Designing an antibody against a y4mF family regulator

One asparagine on the target, a y4mF family transcriptional regulator from Bacillota, meets both CDR-L1 and CDR-L3 of the starting antibody Fv. All structures and outcomes here are model predictions, and experiments might disagree.

Target: MDNDGIMECIDLMCDTLPQLRNALNLTQEDFSKIIGVSRQSVINMEHKEKKLTRSIIISMVSFFSLREKTAEILLQSGLYNNTFVKNIGFSESVVIKIHEWSK

Starting design: VH: QVQLVQSGAEVKKPGASVKVSCETSGYTNRYYGISWVRQAPGHGLEWMGWIRLNRGKTNYAQKLQGRVTMTTDTSTSTAYMELRSLRSDDTAVYYCARGHAGNNYYEYWGQGTLVTVSS VL: DIQMTQSPSSVSASVGDRVTITCRASQGVSLFLAWFQHKPGKAPKLLIYAFVFRLSGVPSRFSGSGSGTDFTLTISSLQPEDFATYYCQQSYDDPATFGQGTRLEIK

In silico complex, binder last:
């Protein structure tokens, strides 16, 4: 249940990462420098050949949720489901902030 | 554009079974699930359960446990809901629904399938 | 199970009126609150997801607000096509329960 749910969130994050990165005009190398991993690690994440740690997931969400365009992509992706909120520790304040931006 | 198309209306006798199909077309995400919701005449919407497409996991409303089975056929992008041991209070319109991408906010709904249980 | 209680059960209003429908959850549901419009003979239609976000194509007169256990759907200027039954739904925990519905009728 919980372990399968977390893996689904990880897979969803990986599937969404190219869209998020491209929305900010970031190459895989640019993004790797931002979150402190190798370029190859970003490539492997996007191909789902590398498991994401909690700290990497939180770093990605924190980075992308601070910007209106990518925060909306995160919301629309379905990542903020009940499994993610219960297991990763997401705050409702992020959703409220995204809504305030859309006004 | 996601569309959910359900099988046609059915008339059943008490004690029989019904199997409603829900065919998905358009964009599909392997993280989505199909949820089933019904509405009896004069009543509100009642959640029945869901099935996850990527792992086939199910969760059913407790009142229906033992009488309902939800399945999928990924080769035809079709979900099925079978309700057994039908009673007159199972008369309802049955809907399939799914969220946008992988979320649980039912953006897409089938057209509904009327199941009438009468002797 | 999380119970969802809607208020009022029905409301009679005129075109142009502001209508407010409330939904109370028996426990916190985080952001997992949706509002649906349901007309006879049609499938329910999602209006608001994550308690505040209007689905694309839903008129701007519909808005959601609230937090935690108390949520509100507001129709700022009622139109003839808005006469329907409205449901809230929580999806925080299974069963993903609906409120009992609020029937909106023309006065």
């Amino acid at each position: 249940m919980d372990n399968d749910g977390i893996m689904e969130c990880i897979d969803l994050m990986c599937d969404t990462l190219p869209q998020l990165r491209n929305a900010l005009n970031l190459t895989q190398e640019d993004f790797s420098k931002i979150i402190g991993v190798s370029r190859q690690s970003v490539i492997n994440m996007e191909h789902k050949e590398k498991k994401l740690t909690r700290s990497i997931i939180i770093s990605m969400v924190s980075f992308f949720s601070l910007r209106e365009k990518t925060a909306e992509i995160l919301l629309q992706s379905g990542l903020y489901n009940n499994t993610f909120v219960k297991n990763i520790g997401f705050s409702e304040s992020v959703v409220i902030k995204i809504h305030e931006w859309s006004k | 554009q996601v569309q959910l198309v359900q099988s046609g209306a059915e008339v059943k006798k008490p004690g029989a079974s019904v199997k409603v199909s829900c065919e998905t077309s358009g964009y599909t995400n392997r993280y989505y699930g199909i949820s089933w919701v019904r509405q009896a005449p004069g009543h509100g919407l009642e959640w029945m359960g869901w099935i996850r497409l990527n792992r086939g996991k199910t969760n059913y409303a407790q009142k229906l446990q033992g009488r309902v089975t939800m399945t999928t056929d990924t080769s035809t992008s079709t979900a099925y809901m079978e309700l057994r041991s039908l009673r007159s209070d199972d008369t309802a319109v049955y809907y399939c629904a799914r969220g946008h991408a992988g979320n649980n906010y039912y953006e897409y709904w089938g057209q509904g399938t009327l199941v009438t249980v009468s002797s | 199970d999380i119970q969802m209680t809607q208020s009022p059960s029905s409301v009679s209003a005129s075109v142009g009126d502001r209508v407010t429908i409330t939904c109370r959850a028996s426990q916190g549901v985080s952001l997992f609150l949706a509002w649906f419009q349901h007309k006879p003979g049609k499938a329910p239609k999602l209006l608001i997801y994550a308690f505040v976000f209007r689905l694309s194509g839903v008129p701007s007169r519909f808005s959601g607000s609230g937090s935690g256990t108390d949520f509100t759907l507001t129709i700022s200027s009622l139109q003839p096509e808005d006469f329907a039954t409205y449901y809230c739904q929580q999806s925080y925990d299974d069963p993903a329960t609906f409120g009992q519905g609020t029937r909106l009728e023309i006065k």

That asparagine is Asn82. Binder residues are marked VH or VL and numbered sequentially along each chain; unmarked residues belong to the target. Each variant is compared with the template, the best design so far, which carries forward unless replaced.

1. Problem: What do VL F32S and VL Y92H do to the strength of the complex? Solution: They are predicted to weaken it greatly. In the template, VL Phe32 rests against Tyr80, Asn81, Asn82 and Val85, while VL Tyr92 lies on Lys86 and hydrogen-bonds through its backbone to Asn82 and Lys86. Smaller side chains may cover this surface poorly, but the variant cannot be placed reliably.

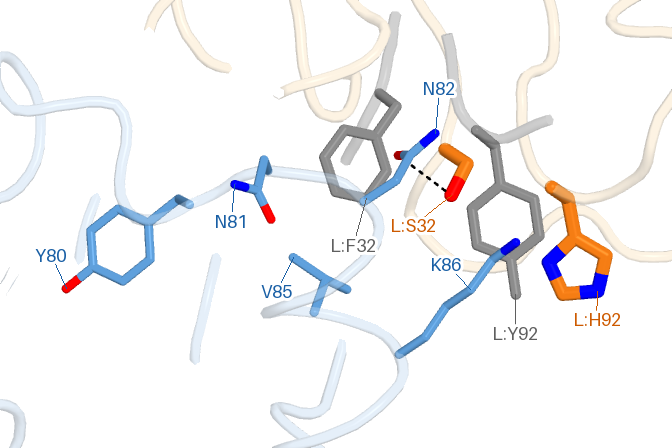
VL F32S and Y92H near Tyr80, Asn82 and Lys86, with old side chains gray, new ones orange and target residues blue. These views use one predicted model apiece and draw its polar contacts as dashes; some don't hold up in repeat predictions, and the text doesn't count them.

2. Problem: In which direction do VL F53L and VL Y92Q push binding? Solution: Downward, by prediction. VL Phe53 in CDR-L2 spans Leu75, Val95, Ile98 and His99, a largely hydrophobic patch suited to a ring. Both changes remove aromatics, and the uncertain pose leaves either one suspect.

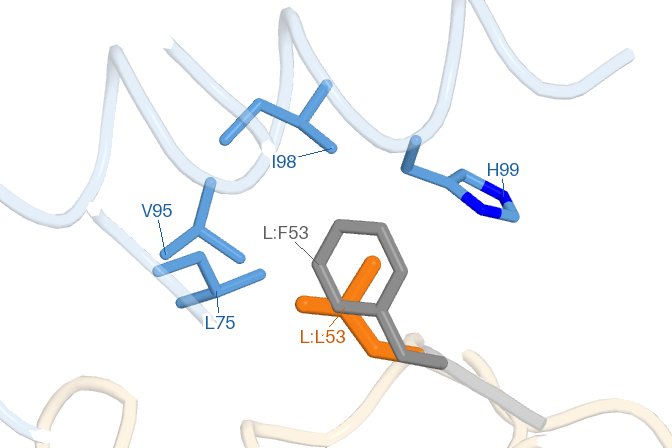
VL F53L with Leu75, Val95, Ile98 and His99.

3. Problem: What would you expect VL V52T and VL F53Y to do to binding strength? Solution: Probably weaken it. VL Thr52 gives up valine's contact with His99 and only grazes Lys103. VL Tyr53 hydrogen-bonds to the backbone of His99 and Glu100 but leaves Leu75, Val95 and Ile98, suggesting that the added hydroxyl groups suit this patch poorly.

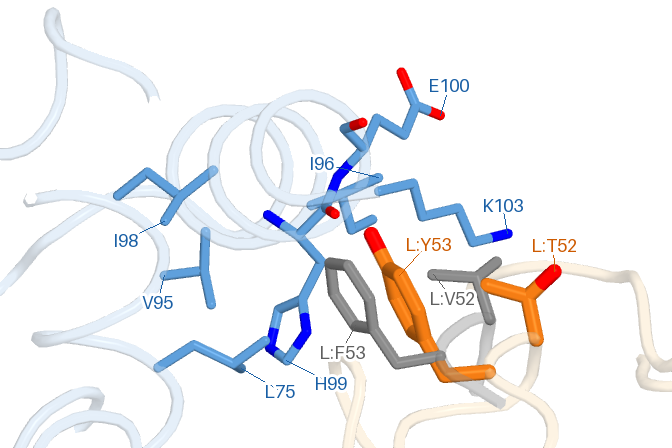
VL V52T and F53Y near Val95, His99, Glu100 and Lys103.

4. Problem: What do VL Y49F and VL D93E do to affinity? Solution: They lower predicted affinity. Framework residue VL Phe49 gains packing against Leu75, but VL Glu93 loses the salt bridge aspartate made with Lys86. The charge is unchanged, so side-chain length may matter.

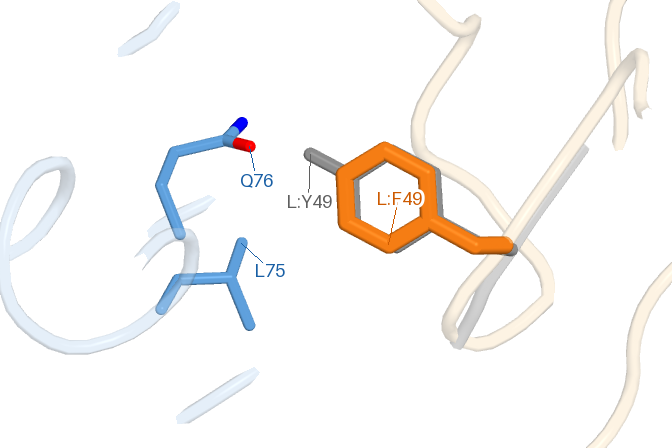
VL Y49F with Leu75 and Gln76.

5. Problem: If you tried VH R30S and VL L31R, what would you anticipate? Solution: A steep predicted decline. Serine cannot replace the salt bridge from VH Arg30 to Asp15, and arginine puts a charge where VL Leu31 meets hydrophobic Phe90 and Val95. Either could hurt; no dependable pose emerges to check.

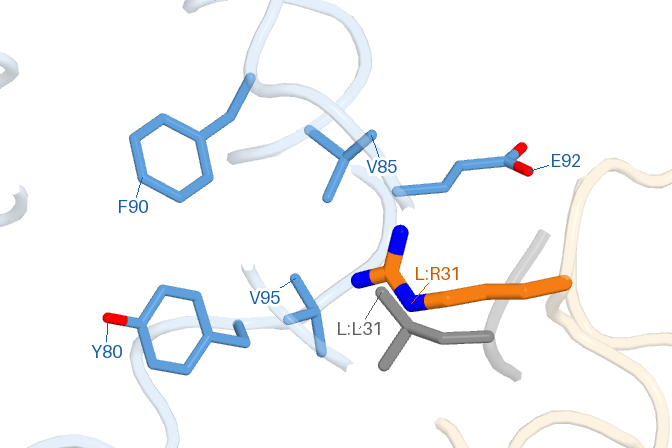
VL L31R near Val85, Phe90, Glu92 and Val95.

6. Problem: What do VH A101T and VH G102L do to the strength of the complex? Solution: They strengthen it in the model, and this variant becomes the template. The original CDR-H3 residues make little contact. Now VH Thr101 hydrogen-bonds to the Ser77 backbone and VH Leu102 nestles against Glu8, Cys9 and Leu12, plausibly filling unused space along that helix.

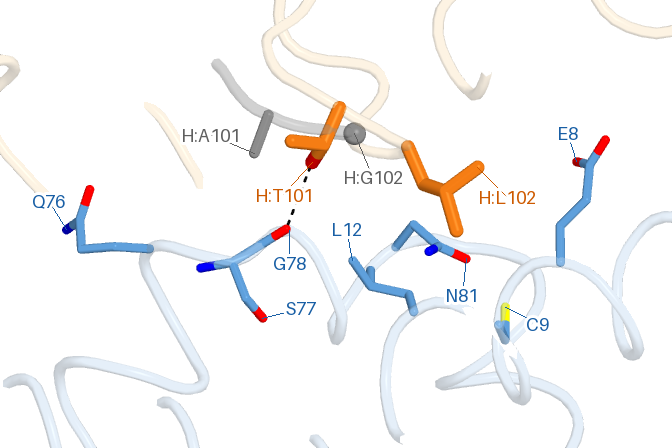
VH A101T and G102L near Glu8, Cys9, Leu12 and Ser77.

7. Problem: In which direction do VH T101P and VL S91W push binding? Solution: The prediction moves downward. VH Pro101, lacking a hydrogen-bond donor, loses Ser77, while VL Trp91 merely keeps the backbone bond to Asn82. VH Leu102 also loses Cys9 and VH Asn104 its bond to Asn82, hinting at a disturbed CDR-H3.

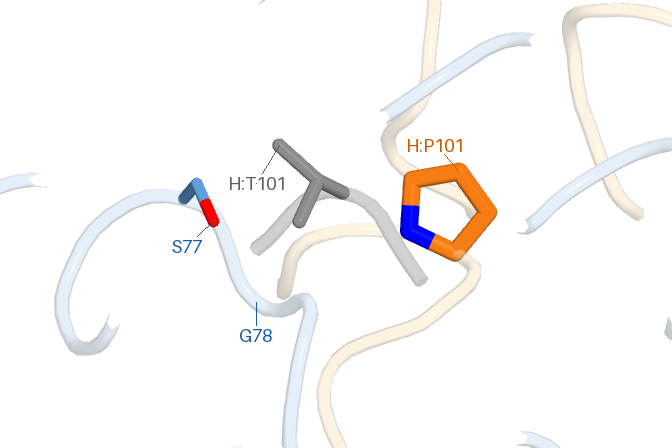
VH T101P with Ser77 and Gly78.

8. Problem: What would you expect VL Y92P and VL D93N to do to binding strength? Solution: Probably weaken it severely. Proline constrains a CDR-L3 backbone that bonds to Asn82 and Lys86, and asparagine removes the charge paired with Lys86. These reasons are tentative, since the variant's placement is unreliable.

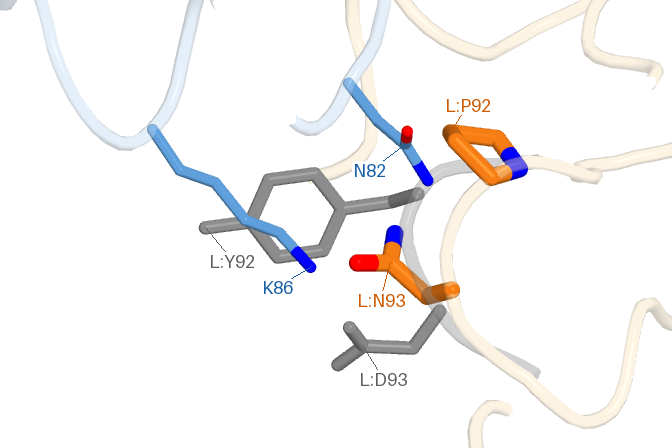
VL Y92P and D93N, laid onto the template's pose, with Asn82 and Lys86.

9. Problem: What do VH N104G and VL Y49F do to affinity? Solution: Computed affinity falls. In this template, VH Asn104 hydrogen-bonds to Asn82 and VL Tyr49 to Gln76. Removing the amide and the hydroxyl erases both bonds, and either loss could explain the drop.

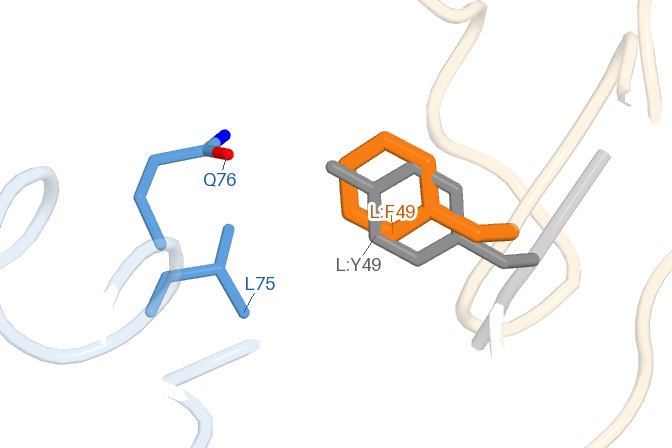
VL Y49F beside Leu75 and Gln76.

10. Problem: If you tried VH N103S and VL V52L, what would you anticipate? Solution: A large predicted improvement, making this the new template. VL Leu52 keeps His99 and reaches Ile96, a natural partner for a longer hydrophobic side chain. VH Ser103 only brushes Gly78, though VH Tyr31 gains bonds to the Asp11 and Leu12 backbone. Either change may contribute.

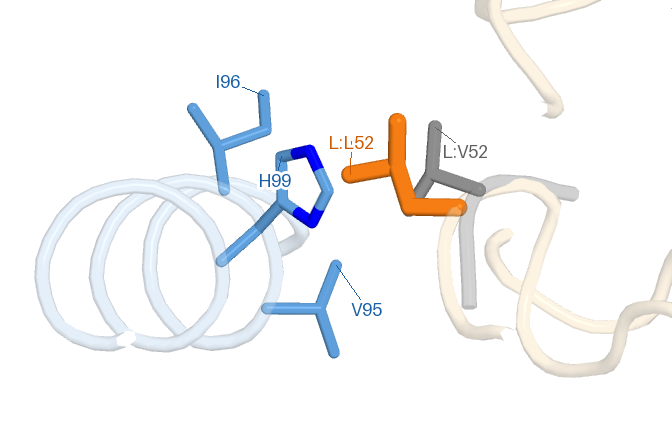
VL V52L with Val95, Ile96 and His99.

11. Problem: What do VH L102G and VL L52V do to the strength of the complex? Solution: They weaken it sharply in the model. These reversions remove VH Leu102's packing against Glu8, Cys9, Leu12 and Asn81, and VL Leu52's against Ile96. This supports the leucines as a pair without separating their contributions.

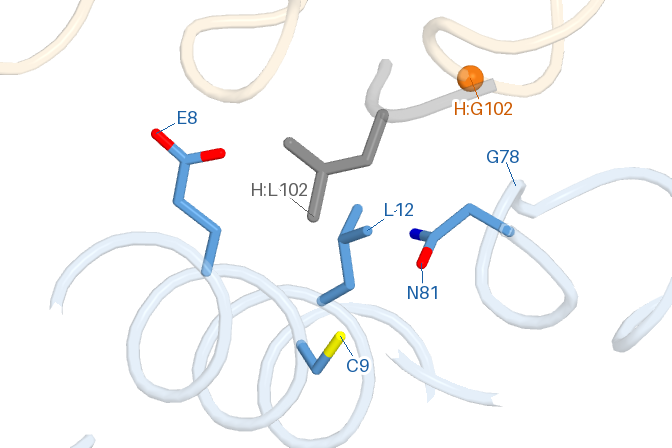
VH L102G near Glu8, Cys9, Leu12 and Asn81.

12. Problem: In which direction do VH K57Q and VH L102H push binding? Solution: Far downward, by prediction. Neutral VH Gln57 loses lysine's salt bridge to Asp2. VH His102 sits against Leu75 and Gln76 instead of the helix bearing Leu12, and its new bond to the Leu75 backbone apparently cannot compensate.

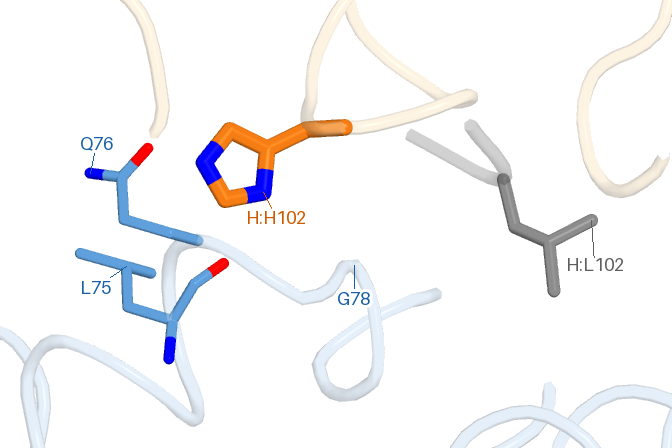
VH L102H near Leu75 and Gln76, with the template laid onto the variant's pose.

13. Problem: What would you expect VH T101R and VL L31M to do to binding strength? Solution: Probably nothing notable, so the template stays. VH Arg101 still contacts Leu12 and Ser77, with its hydrogen bond moving to Thr16. VL Met31 trades Phe90 for Val85, Glu92 and Val95, while VH Tyr31 loses its bonds to the target backbone. Gains and losses may cancel.

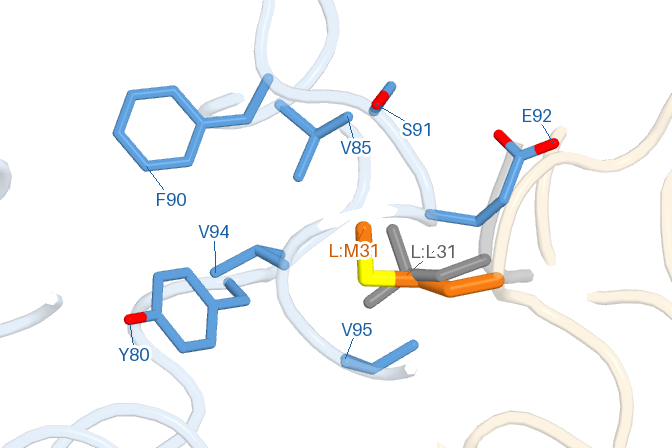
VL L31M near Val85, Phe90, Glu92 and Val95.

14. Problem: What do VH R52N and VL F53V do to affinity? Solution: They lower predicted affinity greatly. VH Asn52 offers Glu8 a hydrogen bond in place of a salt bridge. VL Val53 retains only Leu75, seemingly too small to reach Val95, Ile98 and His99 as phenylalanine does.

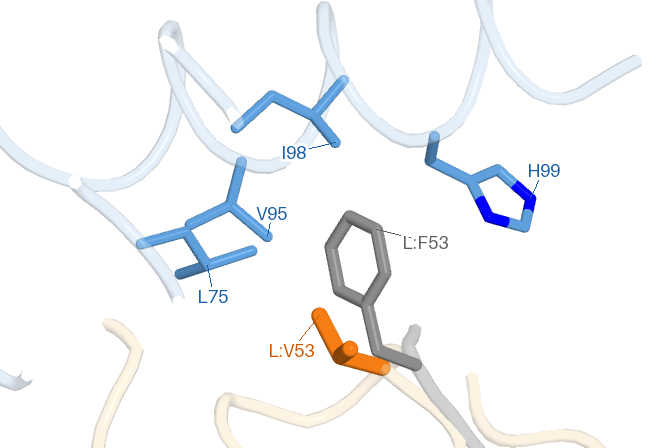
VL F53V with Leu75, Val95, Ile98 and His99.

15. Problem: If you tried VH S103R and VL Y49N, what would you anticipate? Solution: A large predicted decline. VL Asn49 loses tyrosine's packing against Leu75. VH Arg103, like serine, scarcely reaches Gly78, but nearby VH Thr101 loses Leu12 and Ser77, so the added bulk may unsettle the loop.

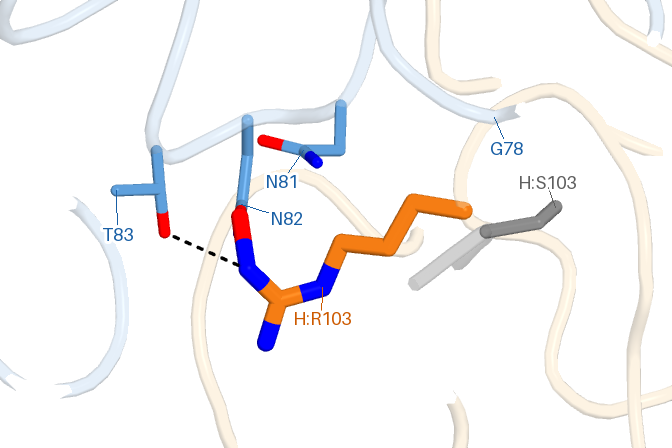
VH S103R near Gly78, Asn81 and Asn82.

16. Problem: What do VH Y31H and VH N104H do to the strength of the complex? Solution: They are predicted to weaken it substantially. The shorter VH His31 keeps its packing and its bond to Asp15 but no longer bonds to the Asp11 and Leu12 backbone. VH His104 still bonds to Asn82, yet loses that residue's backbone and the packing against Asn81 and Asn82. Both seem to fit less closely.

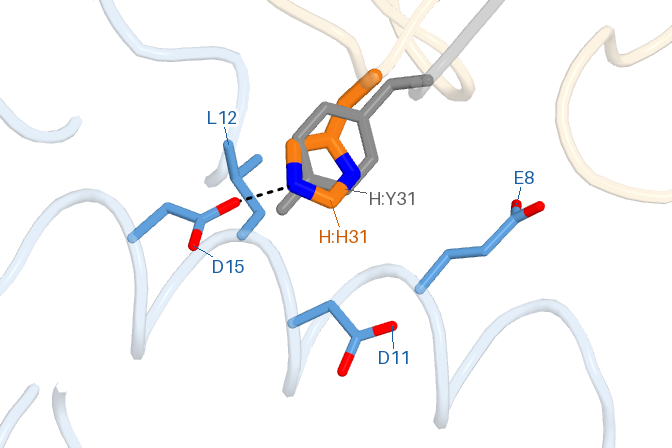
VH Y31H with Glu8, Asp11, Leu12 and Asp15.

The best design is variant 10, carrying VH A101T, G102L and N103S with VL V52L. Its modelled interface is confident, and it is predicted to bind far better than the start.

Final design: VH: QVQLVQSGAEVKKPGASVKVSCETSGYTNRYYGISWVRQAPGHGLEWMGWIRLNRGKTNYAQKLQGRVTMTTDTSTSTAYMELRSLRSDDTAVYYCARGHTLSNYYEYWGQGTLVTVSS VL: DIQMTQSPSSVSASVGDRVTITCRASQGVSLFLAWFQHKPGKAPKLLIYAFLFRLSGVPSRFSGSGSGTDFTLTISSLQPEDFATYYCQQSYDDPATFGQGTRLEIK

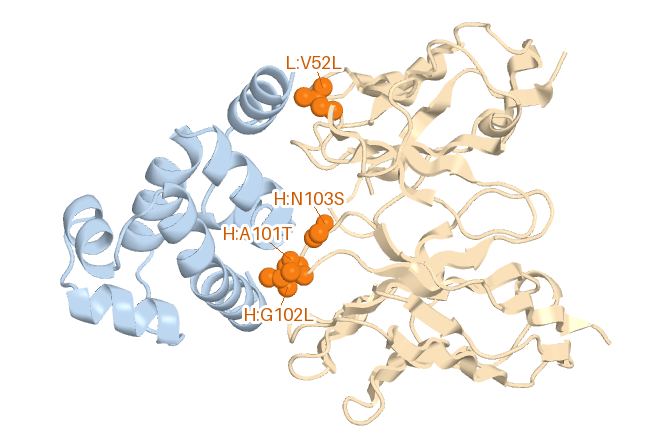
The final complex, with the target pale blue, the binder pale orange and side chains that differ from the start as orange spheres.

Because changes came in pairs, preferences at single positions remain inferences. Along the target's acidic N-terminal stretch, the predictions favor positive partners: VH Lys57 for Asp2, VH Arg55 for Asp4, VH Arg52 for Glu8 and VH Arg30 for Asp15. Around Leu12 they favor VH Tyr31 and hydrophobic VH Leu102, with threonine or perhaps arginine at VH 101 and a small residue at VH 103.

Around Asn82 and Lys86, they favor the amide of VH Asn104, the rings of VL Phe32 and VL Tyr92, an undisturbed CDR-L3 backbone and the short acid VL Asp93. The patch formed by Leu75, Phe90, Val95, Ile96, Ile98 and His99 calls for nonpolar bulk: VL Leu52, VL Phe53 and leucine or perhaps methionine at VL 31, with VL Tyr49 at its edge. The predictions discourage shrinking these aromatics, making the hydrophobic contacts polar, neutralizing salt bridges, and placing proline at VH 101 or VL 92.